Designing a minibinder against a WXG100 family type VII secretion target

The target is a WXG100 family type VII secretion target protein, with the sequence: MSQAIVNPTELRRFANNLRQFNADLEERMKSLSSQLQNLHATWRDQEHQKFVEDFEHQIKAIGHFIEATNEHAPFLLRKAERIEDYLQQR

The starting binder has the sequence: SSSDSSEVKKLIKEIKESLAEILKIISKKPISPKDLKKILKLIVSIVSKAQKLIEMPEKMDDDDIKELNDLLKEAKKLLDELEEKLSQ

All structures and outcomes here are model-based predictions, and none has been tested experimentally.

1. Binder I65, in helix 3, rests against target E10, L11 and F14. Is I65K a predicted upgrade over the parent sequence, meaning the best design so far? No, it's a steep downgrade. The model can no longer place the binder reliably, probably because a charge is costly against the nonpolar target L11 and F14.

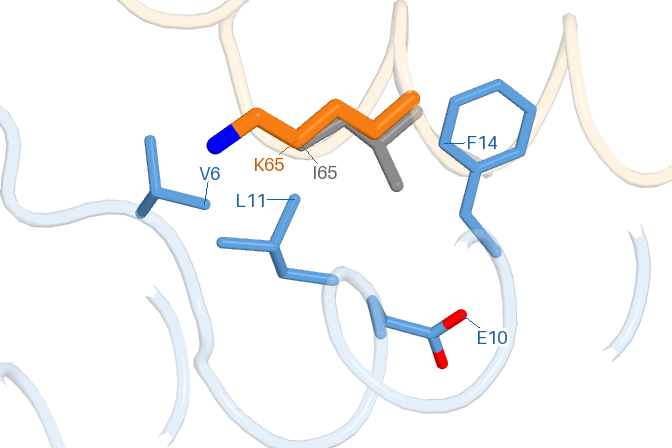
I65K, laid onto the parent's pose, is shown with target V6, E10, L11 and F14, with the old side chain gray, the new one orange and target residues blue. In every panel, a dashed line is a polar contact in that particular model; the text counts only contacts that most of the models share.

2. Binder V47, in helix 2, touches target F65. Does V47L compromise predicted binding? It doesn't; it strengthens it. Leucine keeps target F65 and reaches L25 and I62, so the longer side chain seems to fill spare hydrophobic space. Elsewhere, binder K76 loses its salt bridge to target D24. V47L joins the parent sequence.

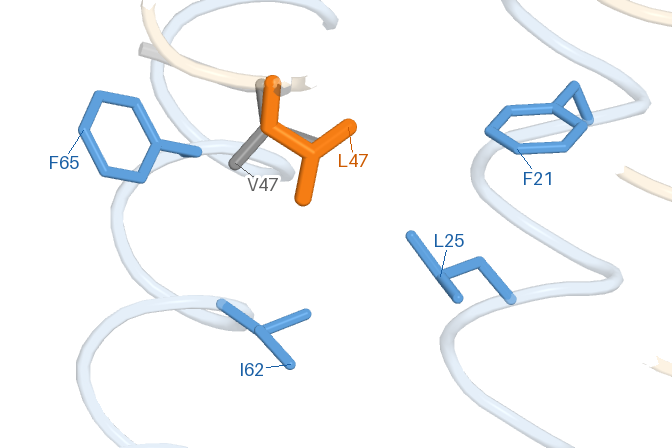
V47L is shown with target F21, L25, I62 and F65.

3. Binder I54, late in helix 2, nestles among target F14, L18, T69 and H72. Is the I54K variant predicted to be the better binder? No, it is predicted far worse. Lysine hydrogen-bonds to the backbone of target T69 but loses F14. That bond probably cannot repay the cost of bringing a charge into a largely nonpolar pocket.

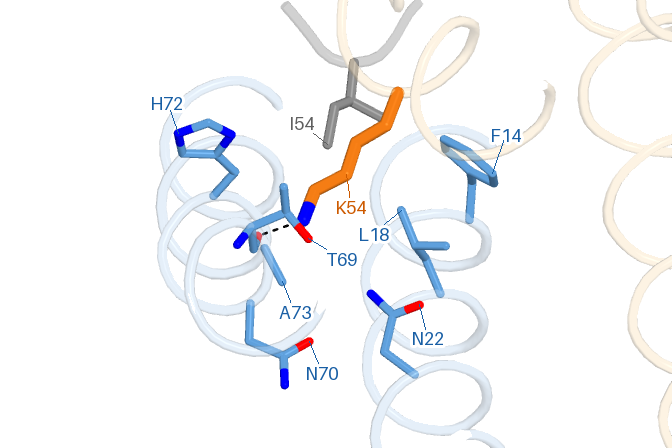
I54K is shown with target F14, L18, N22, T69, N70, H72 and A73.

4. Binder I43, in helix 2, leans on target I62. What binding outcome should we expect from I43S? Binding is likely impaired relative to the parent sequence. Serine only grazes target I62, and is presumably too small and polar to cover it.

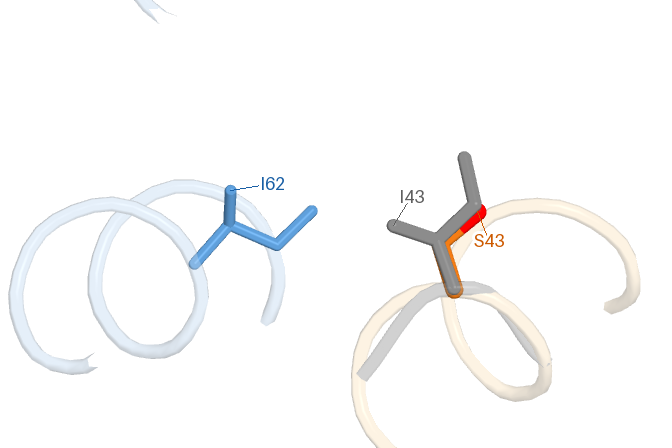
I43S is shown with target I62.

5. Return to binder I54, among target F14, L18, T69 and H72. In what direction, if any, would I54L move predicted binding? Downward. Leucine touches the same target residues, so the contacts don't explain the loss. The pocket may favor isoleucine's particular branching as well as its hydrophobicity.

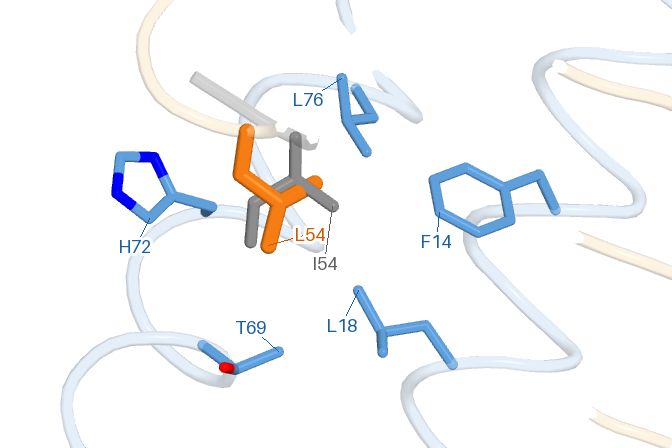
I54L is shown with target F14, L18, T69, H72 and L76.

6. Binder L68, in helix 3, lies against target F14. Is L68F an upgrade for predicted binding? No, it's a downgrade. The new ring still meets target F14, but binder I54 and L72 lose touch with it, and I54 now contacts target F65. The extra bulk seems to displace its neighbors.

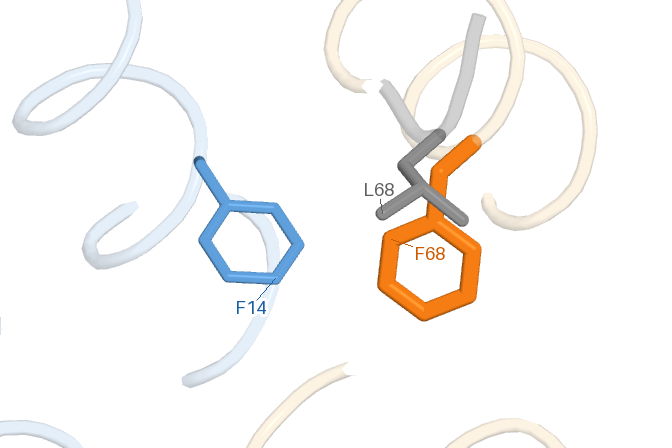
L68F is shown with target F14.

7. Binder P33, at the start of helix 2, contacts target W43 and F51. Does P33L compromise binding in the model? Yes, it does. Leucine keeps target W43 but loses F51. Proline often suits the first turn of a helix, and its rigidity may help position this end of the binder.

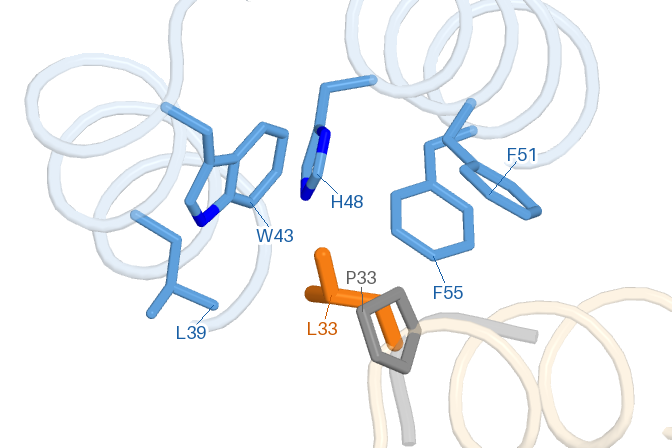
P33L is shown with target L39, W43, H48, F51 and F55.

8. Binder D62, early in helix 3, sits against target N7 and hydrogen-bonds to its backbone. Is D62E predicted to make the better binder? No, it is predicted worse. Glutamate still hydrogen-bonds to target N7, but gives up the backbone bond and the close packing. The charge is unchanged, so the shorter aspartate probably fits the geometry better.

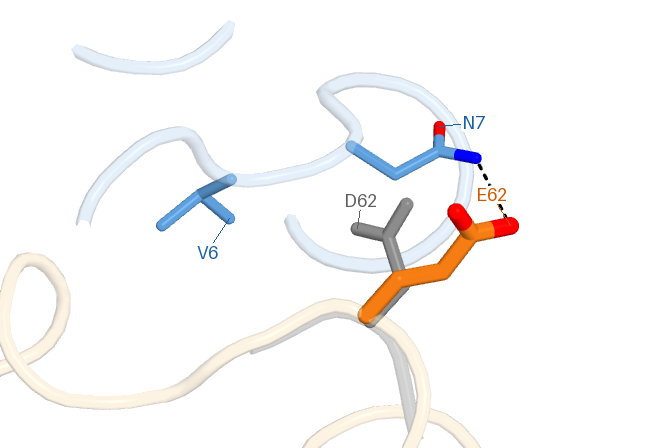
D62E is shown with target V6 and N7.

9. Binder K76, in helix 3, lies close to the likewise positive target R28. What outcome should we expect from K76I? Binding is likely improved relative to the parent sequence. Isoleucine settles against target F21, D24 and L25, plausibly trading repulsion for hydrophobic packing. K76I is carried forward alongside V47L.

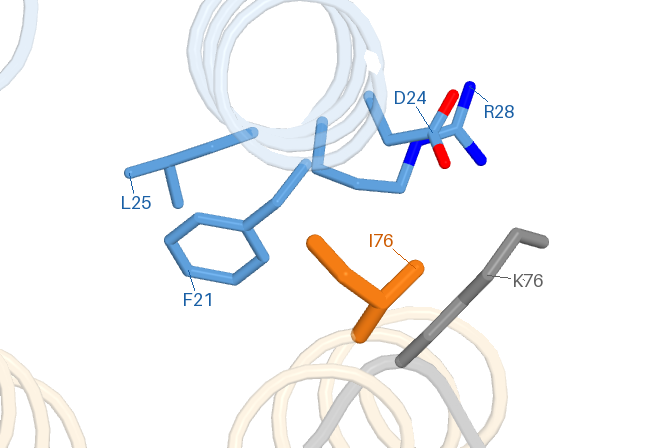
K76I is shown with target F21, D24, L25 and R28.

10. Binder L40 in helix 2 touches target F55 and Q58, binder P57 in the following loop touches target L11 and L76, and binder I65 touches target F14. Which way would L40V/P57I/I65D move predicted binding? Sharply downward. No dependable bound arrangement emerges. A charge at binder position 65 is a suspect, given step 1, but the three substitutions cannot be separated.

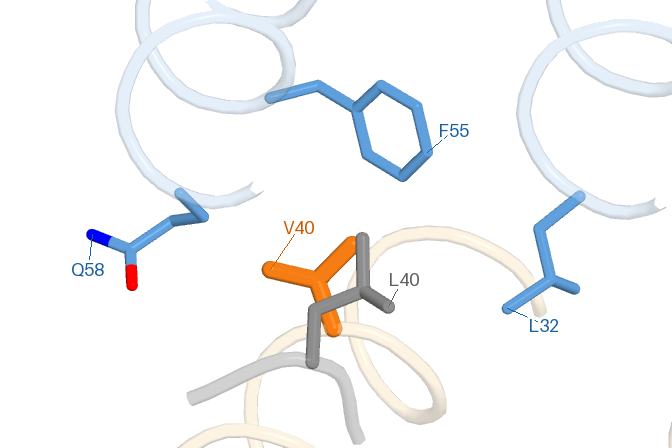
L40V is shown with target L32, F55 and Q58.

11. Binder P33 still contacts target W43 and F51, now in a parent sequence carrying K76I. Is P33L a predicted upgrade this time? No, it's again a downgrade. Leucine keeps both partners and adds target H48, while binder L36 loses target W43. The loss of F51 in step 7 therefore cannot be the whole explanation, and proline's backbone shape may matter more.

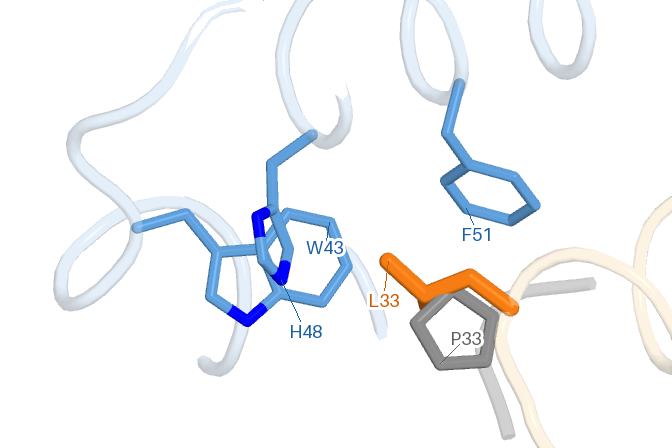
P33L is shown with target W43, H48 and F51.

12. Binder K37, in helix 2, lies along target F51 and D54 and forms a salt bridge with D54. Does K37F compromise predicted binding? Yes, binding is compromised. Phenylalanine touches both residues but cannot form the salt bridge, and a bulky nonpolar ring may be a poor neighbor for the target's aspartate.

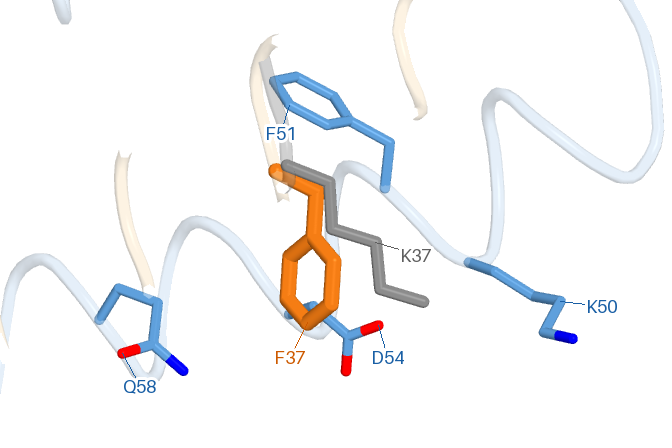
K37F is shown with target K50, F51, D54 and Q58.

13. Binder Q51, in helix 2, rests on target F65. Is the Q51K variant predicted to be the better binder? No, it is predicted comparable. Lysine keeps the contact, probably through the hydrocarbon stem that both residues have. The parent sequence retains glutamine.

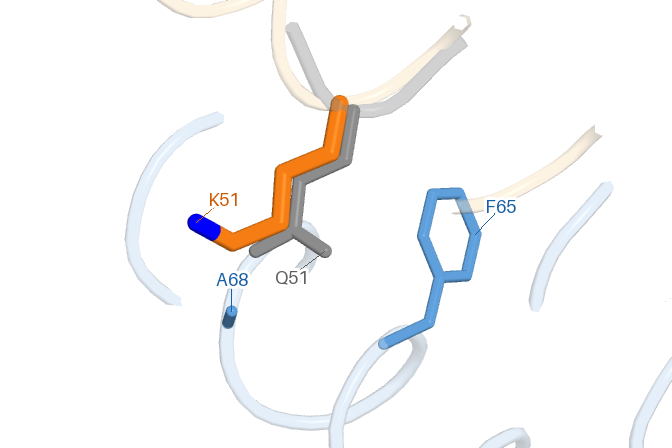
Q51K is shown with target F65 and A68.

14. Binder I31, in the loop before helix 2, only brushes target W43. What should we expect from I31W? Binding is likely impaired relative to the parent sequence. Tryptophan finds no lasting partner on the target. So faint a lost contact hardly explains the drop, and the large ring may instead disturb the binder's loop.

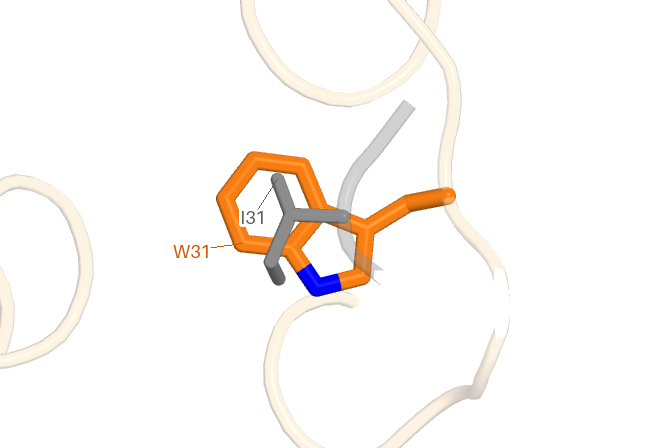
I31W is shown with no target residue near enough to draw.

15. Binder L40 touches target F55 and Q58, binder P57 touches target L11 and L76, and binder L72 in helix 3 touches target F21. In what direction would L40Y/P57L/L72P move predicted binding? It stays about level. Tyrosine adds target M29, L32 and I59, leucine adds F14, and proline keeps F21. Binder I54, however, loses its backbone hydrogen bond to target H72. Broader packing may be offset by the strain of a mid-helix proline, though no single effect is isolated. The parent sequence stands.

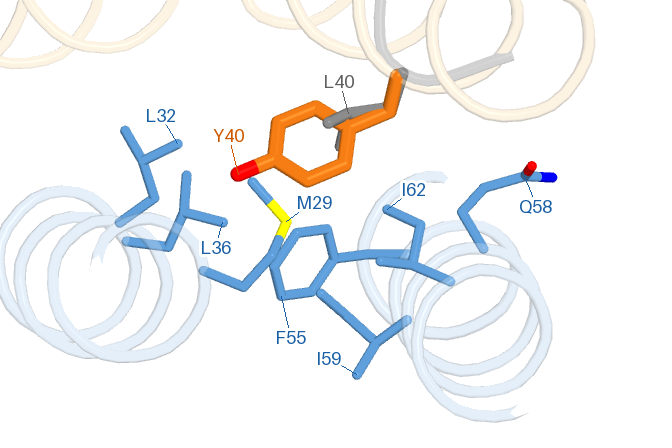
L40Y is shown with target M29, L32, L36, F55, Q58, I59 and I62.

16. Binder E58, in the loop between helices 2 and 3, skims target V6 and K79. Is E58D a predicted upgrade? No, it's a sideways move and is not kept. Aspartate forms a salt bridge with target K79, and its backbone hydrogen-bonds to that of target A4. Such bonds may gain little at an edge where water competes for them.

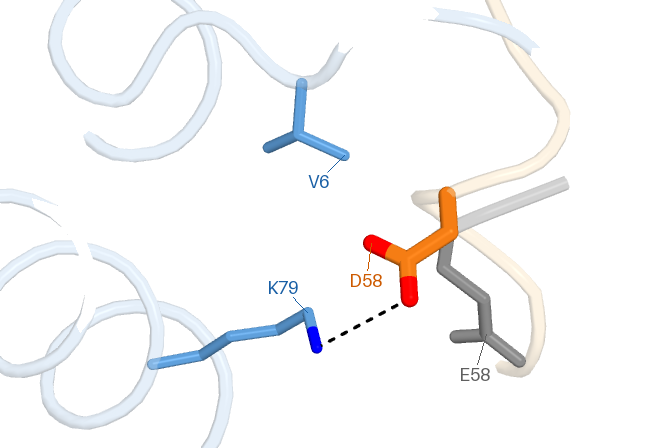
E58D is shown with target V6 and K79.

17. Binder I31 brushes target W43, binder D62 touches target E10 and hydrogen-bonds to the N7 backbone, and binder L86, late in helix 3, touches target L39. Does I31S/D62P/L86R compromise predicted binding? Yes, it does. Neither serine nor proline holds on to the target, and arginine exchanges the L39 contact for a hydrogen bond to target Q35. Losing the N7 backbone bond echoes step 8, but any of the three could contribute.

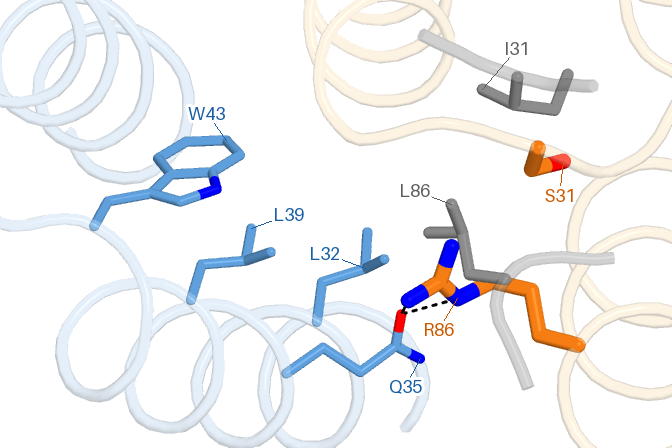
L86R and I31S are shown with target L32, Q35, L39 and W43.

18. Binder K37 lies against target F51 and forms its salt bridge with target D54. Binder E55, at the end of helix 2, grazes target H72, while binder E58 grazes target V6 and K79. Is K37S/E55Y/E58T predicted to be the better binder? Yes, it is predicted better, and all three substitutions are kept. Tyrosine lies against target H72, which binder I54 no longer packs against, and threonine meets target K79. Serine gives up the salt bridge and scarcely reaches the target. The new packing may outweigh that loss, but no substitution can be credited alone.

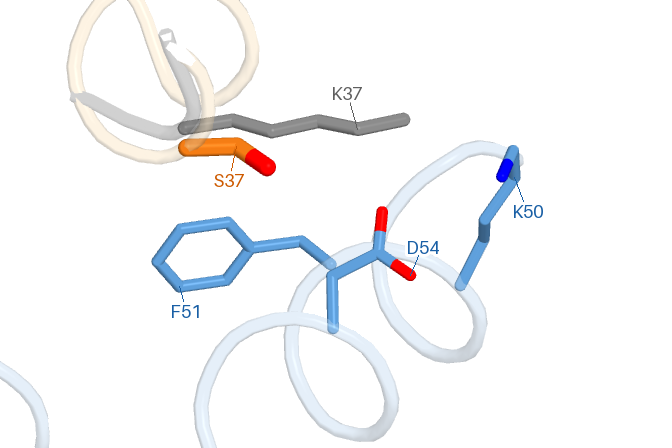
K37S is shown with target K50, F51 and D54.

19. Binder S3, in helix 1, has no lasting target contact, binder Q51 touches target F65 and T69, and binder P57 touches target L76. What should we expect from S3Q/Q51K/P57V? Binding is likely severely impaired relative to the parent sequence, and the model finds no trustworthy placement. Q51K was tolerated in an earlier parent and position 3 is outside the interface, so suspicion falls on P57V. A β-branched residue may distort this loop, which would fit P57I in step 10 and P57L in step 15, but none was tried alone.

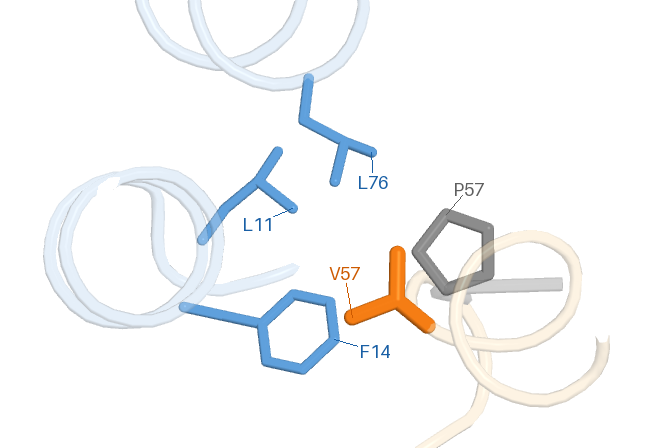
P57V is shown with target L11, F14 and L76.

The best design is the one from step 18. It carries K37S/V47L/E55Y/E58T/K76I and is predicted to bind far better than the starting binder, with a confidently modelled interface.

Its sequence is: SSSDSSEVKKLIKEIKESLAEILKIISKKPISPKDLSKILKLIVSILSKAQKLIYMPTKMDDDDIKELNDLLKEAIKLLDELEEKLSQ

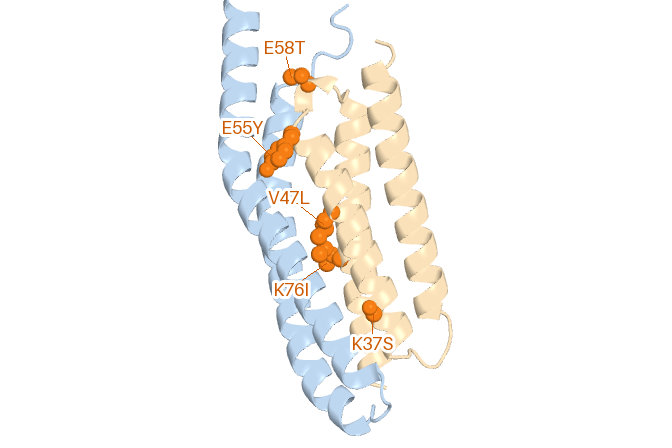
The whole final complex is shown with the target pale blue, the binder pale orange and the side chains that differ from the start as orange spheres.

What does this target want from a binder? The predictions favor a long, closely fitted hydrophobic face on binder helices 2 and 3. Around target F14, they favor isoleucine at binder positions 54 and 65 and leucine at 68. Near target F21, L25, I62 and F65, they favor leucine at binder position 47, isoleucine at 76 and a nonpolar side chain at 43.

Toward the edges, they favor binder P33 against target W43 and F51, and the short binder D62 bonded to the target N7 backbone. Binder S37, Y55 and T58 are supported only as a set, and P57 is the cautious choice for the loop. Binder D80 and E83 form modelled salt bridges with target R28, though neither was varied.

The predictions argue against charges at binder positions 54 and 65, lysine at 76 beside target R28, and bulky rings at binder positions 31, 37 and 68. They also warn that similar residues are not always interchangeable here, and that extra contacts need not bring stronger predicted binding.